User: The target is the MSMEG_0570 family nitrogen starvation response protein from Halomonas.

Target sequence: MPAIHFHVRWPDGSEDQCYSPSTVLKEYFQVGERLSVDAFVERADIALEAASQRVEQKFGFFCSSAMDQSTAIKAKAQQFGNNPQDMVEIIRID

Starting nanobody, numbered sequentially: QVQLVESGGGSVQAGGSLRLSCAASGSFFGTKPNGWYRQAPGKQRELVAAITTSGVSVYADFVKGRFTISRDNAKNTVYLQMNSLKPEDTAVYYCKARAADASGYGGSAPYWGQGTQVTVSS

Co-folded model of the target and the binder:
């Protein structure tokens, strides 16, 4: 099961290497895309849930790494509140 | 407190169609419905479809183009159009919702509807 990473730049300039247990993640983000913090969290959550289910269905075991990643994204997002001018940029998917 | 109101379930013959709806009542800054899950007896709850407020959608592999998720942001409502139903689609279908903003995501559990039964007979 090939894992993939999506690298993002948060509104404060910090960068995170986010993990997905499935390449299905590539269907939901494009490099160079900029999203509000809320939009990023929303899309990442459903994309990671789809990735987790894909792994469970193919291998028969629960994969907690996608849920852990979604939780980490949500925790980081709390630092920025609900400012619609704060944007997350997708830097790289590899 | 937010309530998720599911409707549209019922019994249908194989090949038939149903449309599920899920609305968040009393919410204007609260919880946003964003997906449908299902659970058949003796099985784990599994994702069927989910959608963002901007219209980005995901589907489980077993859907294979038979179901379409959509949302009406003005009504804070998500829909699942279920076509070409098969007996294996028989399950309780649950609406899932998320917290309304990024600052509300940390530590909060998702909200679940009560579930609506879908029964597909051969």

Advisor: All structures and binding effects here are predictions rather than measurements, and they may be mistaken.

User: Does p.Ser103Arg improve this binder's affinity for the target?

Advisor: No, predicted affinity drops. Ser103, in the binder's CDR3, only grazes the target's Gln78. Arginine reaches further, forming a salt bridge with Asp38, resting against Val37 and Ala77, and hydrogen bonding to the backbone of Ala77, Phe80 and Gly81. But the binder's Tyr105 loses its hold on the target's Asp38 and Val41, so the arginine may be displacing a useful neighbor.

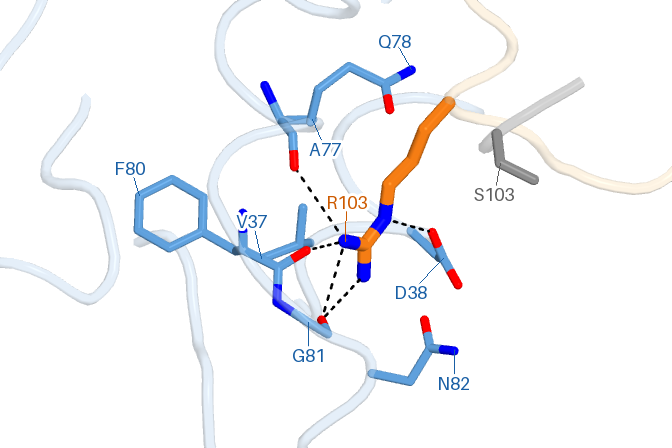
The p.Ser103Arg site near target Asp38, Ala77 and Gln78, with the old side chain gray, the new one orange and target residues blue. Each close-up shows one of several predicted models, with close polar atoms joined by dashes; only those that persist from model to model count as bonds in the text.

User: Quick question: does p.Tyr105Arg make it bind better?

Advisor: No, it is predicted to bind worse. Tyr105 in CDR3 hydrogen bonds to the target's Asp38 and lies against Val41 and Lys74. Arginine pairs with Asp38 and reaches the backbone of Ala77 and Gly81, but gives up the ring's packing partners. In the binder's CDR2, Thr52 and Val58 also lose some packing. Those losses seem to outweigh the new salt bridge.

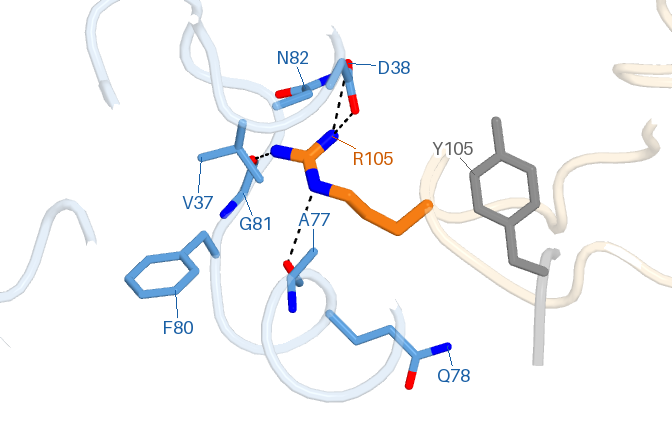
The p.Tyr105Arg site with target Asp38, Ala77 and Gly81.

User: Say whether p.Val58Trp hurts or helps binding.

Advisor: Neither, by the prediction. Val58 in CDR2 sits against the target's Tyr28, Ile46 and Ala50. Tryptophan keeps Tyr28 and Ile46, adds Arg43 and hydrogen bonds to the Glu27 backbone, while the pose shifts. The binder's Asn34 and Tyr37 gain contacts as its Leu47 and Thr52 lose some, which looks like an even trade. The starting design remains the incumbent.

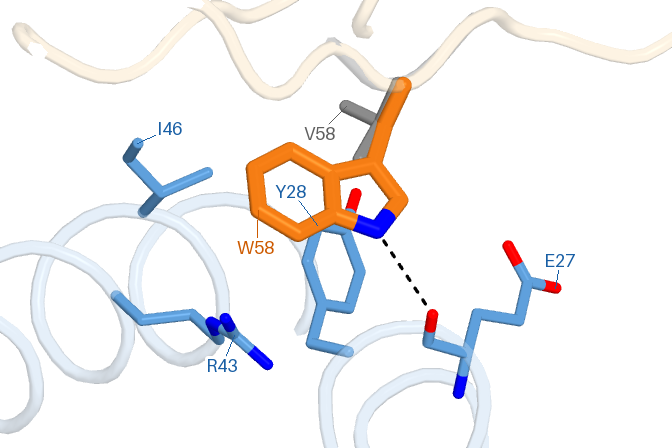
The p.Val58Trp site with target Glu27, Tyr28, Arg43 and Ile46.

User: Can you tell me whether p.Val58Tyr improves or worsens binding?

Advisor: It worsens predicted binding. Valine's snug contact with the target's hydrophobic patch gives way to a complex that cannot be modelled with confidence. Bulk alone is not the explanation, since the larger tryptophan is tolerated, and the contacts leave the difference unexplained.

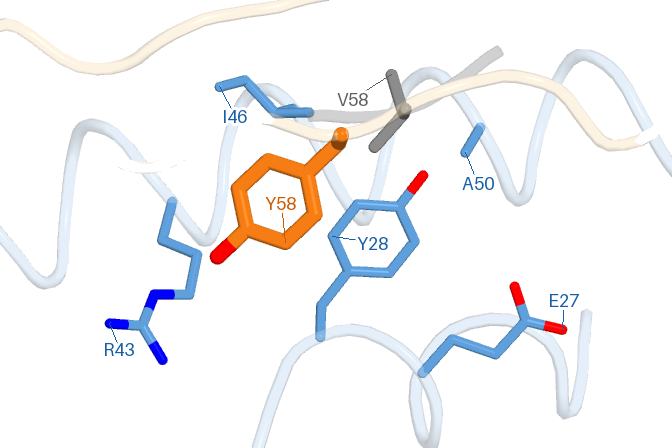
The p.Val58Tyr site with target Tyr28, Ile46 and Ala50.

User: Would p.Ser54Pro raise the affinity?

Advisor: No, predicted affinity drops sharply. Ser54 in CDR2 only brushes the target's Arg43, and with proline no reliable pose emerges. Proline restricts the backbone, so it may distort the turn that holds the binder's Thr53 against the target's Glu42.

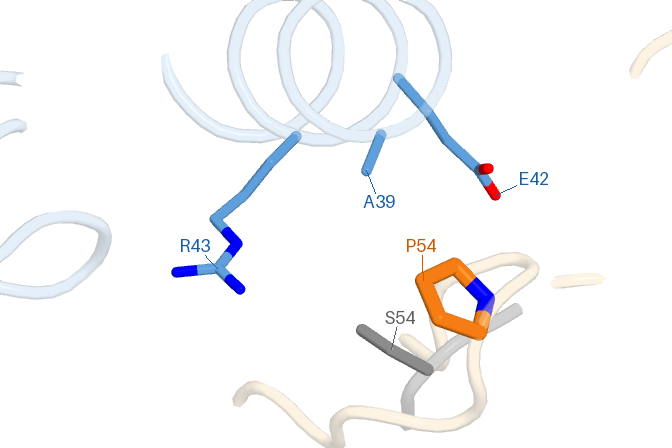
The p.Ser54Pro site with target Ala39, Glu42 and Arg43.

User: Does p.Ile51Thr make it bind better?

Advisor: No, it is predicted to bind far worse. Ile51 in CDR2 has only marginal contact with the target's Glu42 and Ile46, yet the threonine variant has no dependable placement. This position usually points into a nanobody's core, so a smaller, polar residue could undermine the loop's support.

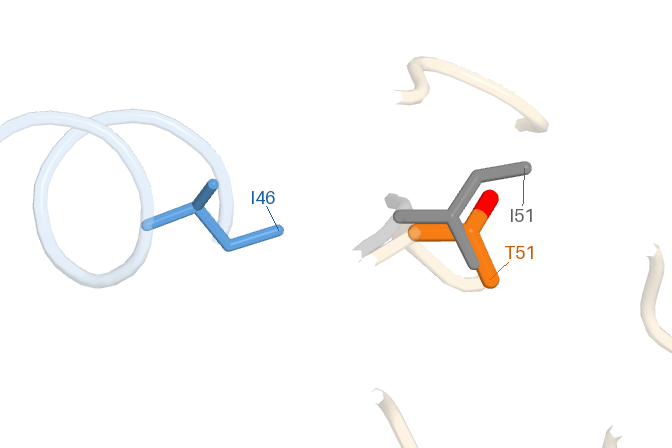
The p.Ile51Thr site with target Ile46.

User: Say whether p.Ala50Val hurts or helps.

Advisor: It hurts badly in the prediction. The binder's Ala50, at the start of CDR2, rests directly on the target's Ile46, and with valine the docking becomes uncertain. The fit is probably too tight for a branched side chain, even a hydrophobic one.

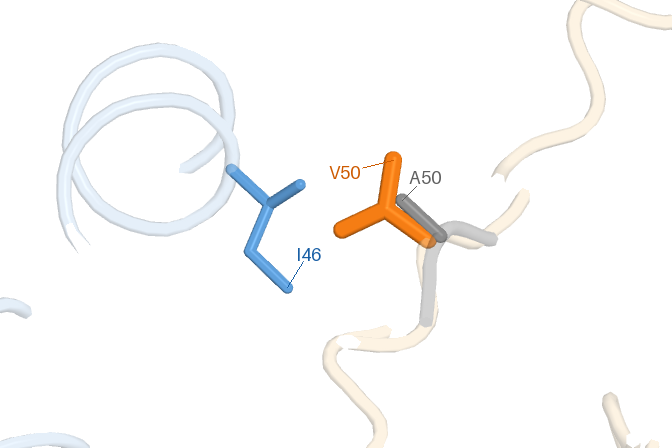
The p.Ala50Val variant laid onto the earlier pose, with target Ile46.

User: Does p.Ala100Arg improve or worsen binding?

Advisor: It improves predicted binding. Ala100 in CDR3 scarcely reaches the target's Asp38. Arginine forms a salt bridge with it, and also packs against and hydrogen bonds to Asn82. The binder's Arg98 lets go of the target's Glu42, but Tyr105 keeps its contacts, unlike in the first round. This seems a better position from which to bring positive charge to the acidic patch, and the variant becomes the incumbent.

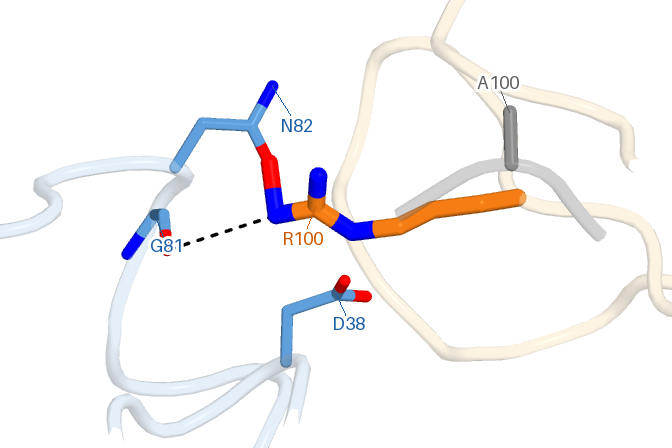
The p.Ala100Arg site with target Asp38, Gly81 and Asn82.

User: With Arg100 in place, does p.Ser108Glu improve affinity?

Advisor: No, predicted affinity falls steeply. Ser108 in CDR3 has no consistent partner on the target, and the glutamate variant settles into no trustworthy pose. With no direct contact to lose, the interface offers no clear explanation.

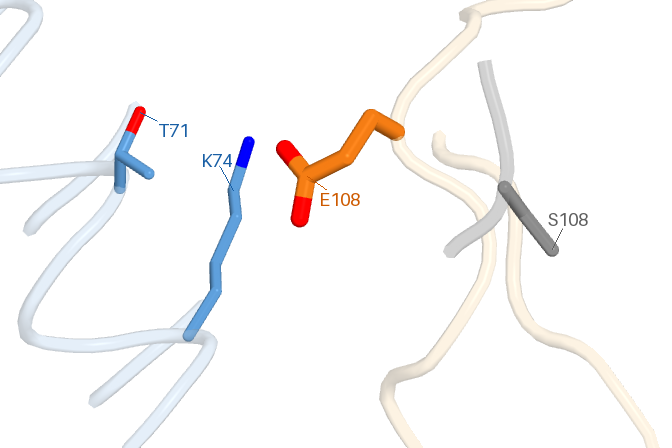
The p.Ser108Glu variant laid onto the earlier pose, with target Thr71 and Lys74.

User: Does p.Thr52Tyr give better binding?

Advisor: No, predicted binding is much worse. Thr52 in CDR2 nestles against Glu42, Arg43 and Ile46 on a target helix. With tyrosine, the prediction cannot place the binder convincingly. A large ring probably has no room where the loop lies so close to the helix.

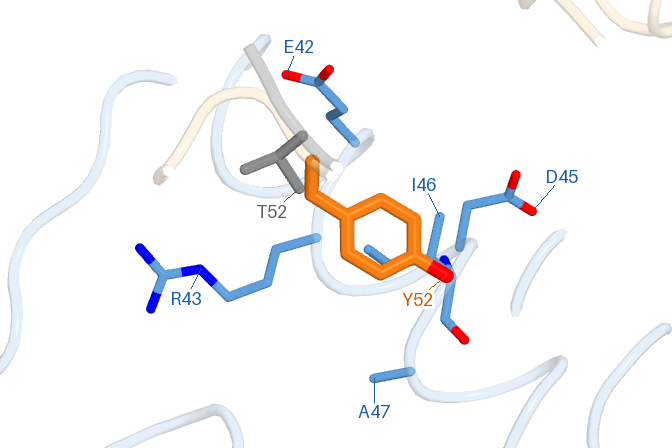
The p.Thr52Tyr variant laid onto the earlier pose, with target Glu42, Arg43 and Ile46.

User: Say whether p.Val56Ala hurts or helps.

Advisor: It is predicted to hurt a great deal. Val56 in CDR2 leans on the target's Arg43, whose long side chain offers a nonpolar stretch to pack against. Alanine leaves the binding mode in doubt, perhaps because it is too short to supply that support.

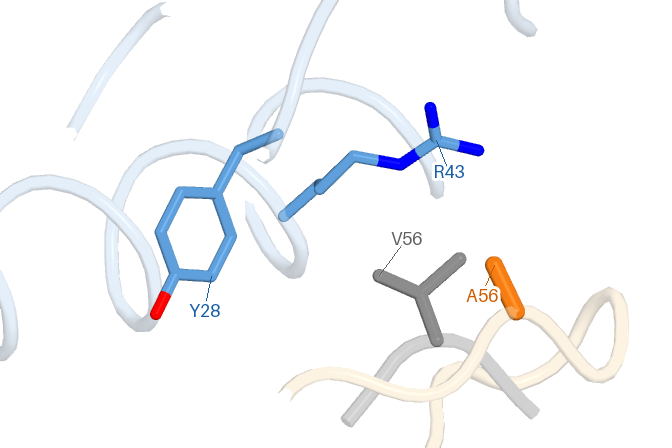
The p.Val56Ala site with target Tyr28 and Arg43.

User: Can you tell me whether p.Gly106Leu improves or worsens binding?

Advisor: It improves binding in the model. Gly106 in CDR3 just skims the target's Gln78, whereas leucine packs against Glu42. Other contacts reorganize: the binder's Arg98 gains a salt bridge to Glu49, its Arg100 gains one to Glu42, and its Gly107 backbone hydrogen bonds to Lys74. The binder's Tyr105 leaves the target's Val41. Leucine may both fill space and steady a flexible loop so that its arginines meet the acids. The incumbent now carries Arg100 and Leu106.

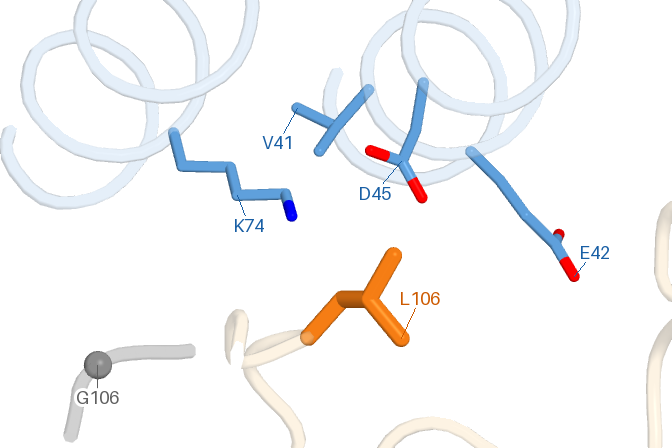
The p.Gly106Leu site with target Val41, Glu42, Asp45 and Lys74.

User: On this incumbent, does p.Ser103Arg improve affinity?

Advisor: Yes, predicted affinity improves. The binder's Ser103 has no lasting target contact here. Arginine hydrogen bonds to the target's Gln78 and, through its backbone, to Asn82, while framework Asp61 gains packing against the target's Arg54. In the first round this mutation engaged Asp38 at Tyr105's expense. Now nothing is lost, plausibly because the reorganized CDR3 points it elsewhere. Arg103 joins the incumbent.

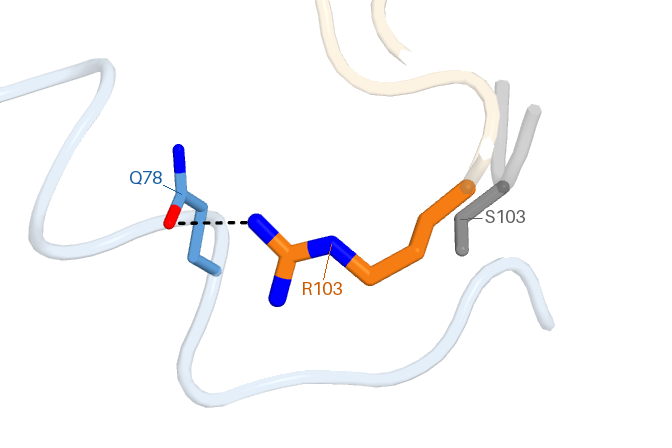
The p.Ser103Arg site with target Gln78.

User: And does p.Thr52Tyr make this version bind better?

Advisor: No, it is again predicted to bind far worse. The binder's Thr52 still fits against the target's Glu42, Arg43 and Ile46, and tyrosine again yields no credible complex. The same result on both backgrounds suggests a local space limit that the CDR3 mutations do not relieve.

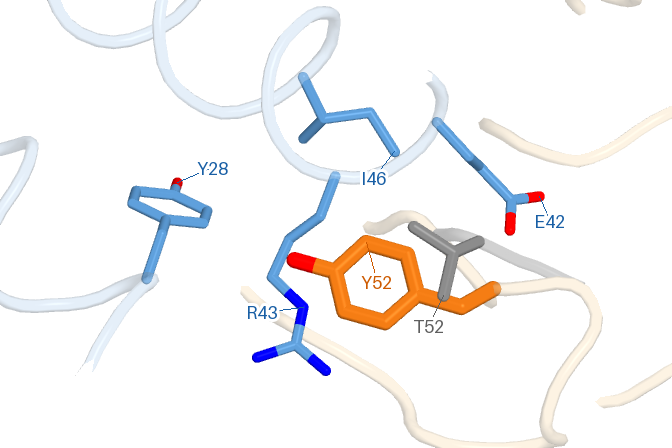
The p.Thr52Tyr site with target Tyr28, Glu42, Arg43 and Ile46.

User: Say whether p.Ser108Glu hurts or helps now.

Advisor: Neither; predicted binding holds steady. The binder's Ser108 now hydrogen bonds to the target's Lys74. Glutamate turns that into a salt bridge and adds a hydrogen bond to Thr71, and the binder's Leu106 picks up packing on Lys74. Having a partner within reach may be why glutamate is tolerated this time. Exposed salt bridges often barely repay the cost of shedding water, which could explain the lack of gain. Ser108 stays.

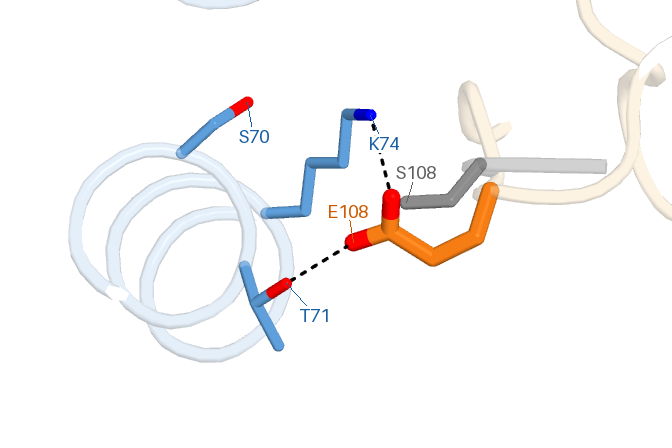
The p.Ser108Glu site with target Ser70, Thr71 and Lys74.

User: Does p.Thr53Ser improve or worsen binding?

Advisor: Neither; it looks neutral in the prediction. Thr53 in CDR2 hydrogen bonds to the target's Glu42 through both backbone and side chain, and also packs against it. Serine keeps the bonds and loses the packing, while the binder's Leu106 gains contact with the target's Lys74. The hydroxyl and backbone appear to matter more than the methyl group. The incumbent keeps Thr53.

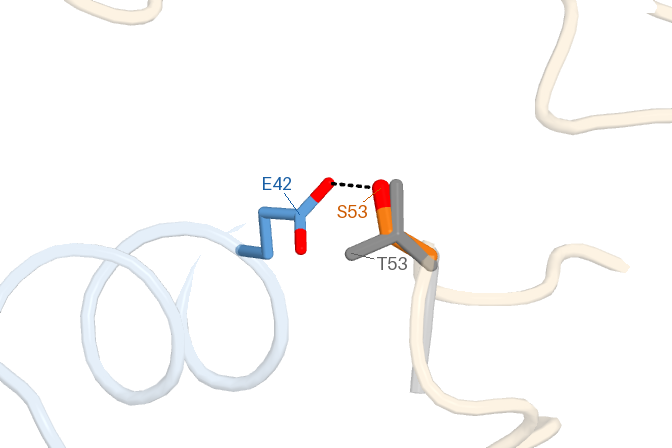
The p.Thr53Ser site with target Glu42.

User: Does p.Gly104Asn improve the affinity?

Advisor: No, predicted affinity drops a long way. Gly104 in CDR3 makes only glancing contact with the target's Asp38 and Asn82, and asparagine does no more with Gln78. The binder's Tyr105 moves onto Val41, Lys74 and Ala77 but loses its hydrogen bond to the Phe80 backbone. Its Arg98 parts from Glu49, and its Arg103 loses the backbone bond to Asn82. Glycine probably permits a loop shape that those contacts depend on.

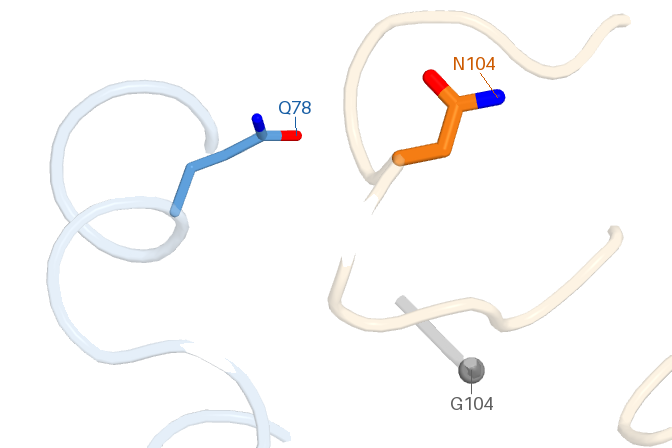
The p.Gly104Asn site with target Gln78.

User: Which design comes out best, and what does this target want from a binder?

Advisor: The best carries p.Ala100Arg, p.Gly106Leu and p.Ser103Arg. It is predicted to bind far better than the start, with a confidently modelled interface.

Final sequence: QVQLVESGGGSVQAGGSLRLSCAASGSFFGTKPNGWYRQAPGKQRELVAAITTSGVSVYADFVKGRFTISRDNAKNTVYLQMNSLKPEDTAVYYCKARARDARGYLGSAPYWGQGTQVTVSS

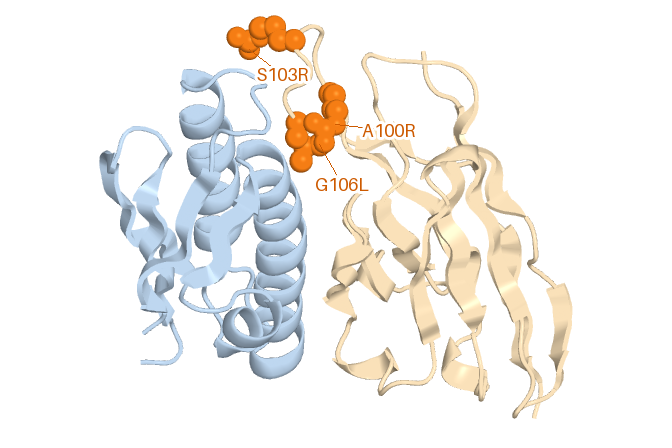
The whole final complex, with the target pale blue, the binder pale orange and side chains that differ from the start as orange spheres.

The predictions favor a closely fitted CDR2 against the target's Glu42, Arg43 and Ile46. That means a small Ala50, a compact Thr52, a hydroxyl at 53 and valine at 56 and 58, with Ile51 likely supporting the loop. The binder's framework extends the contact, with Tyr37 on the target's Glu49, Leu47 on Ala50 and Gln53, and Asp61 paired with Arg54.

In CDR3 they favor positive charge facing the target's acidic helix: Arg100 meets Asp38 and Glu42, Arg98 meets Asp45 and Glu49, and Lys96 also meets Glu49. The binder's Leu106 supplies hydrophobic packing on the target's Val41 and Glu42, while Arg103 and Tyr105 reach the stretch from Gln78 to Asn82. Arginine at 103 is favored only with Arg100 and Leu106 already present, so a CDR3 mutation needs judging in its current loop.

The predictions argue against extra bulk at binder positions 50 and 52, trimming Ile51 or Val56, proline at 54, tyrosine at 58, asparagine in place of Gly104, and glutamate at 108, which is neutral at best. They favor new salt bridges that fit in with the surrounding contacts, and disfavor those that displace a well-placed neighbor.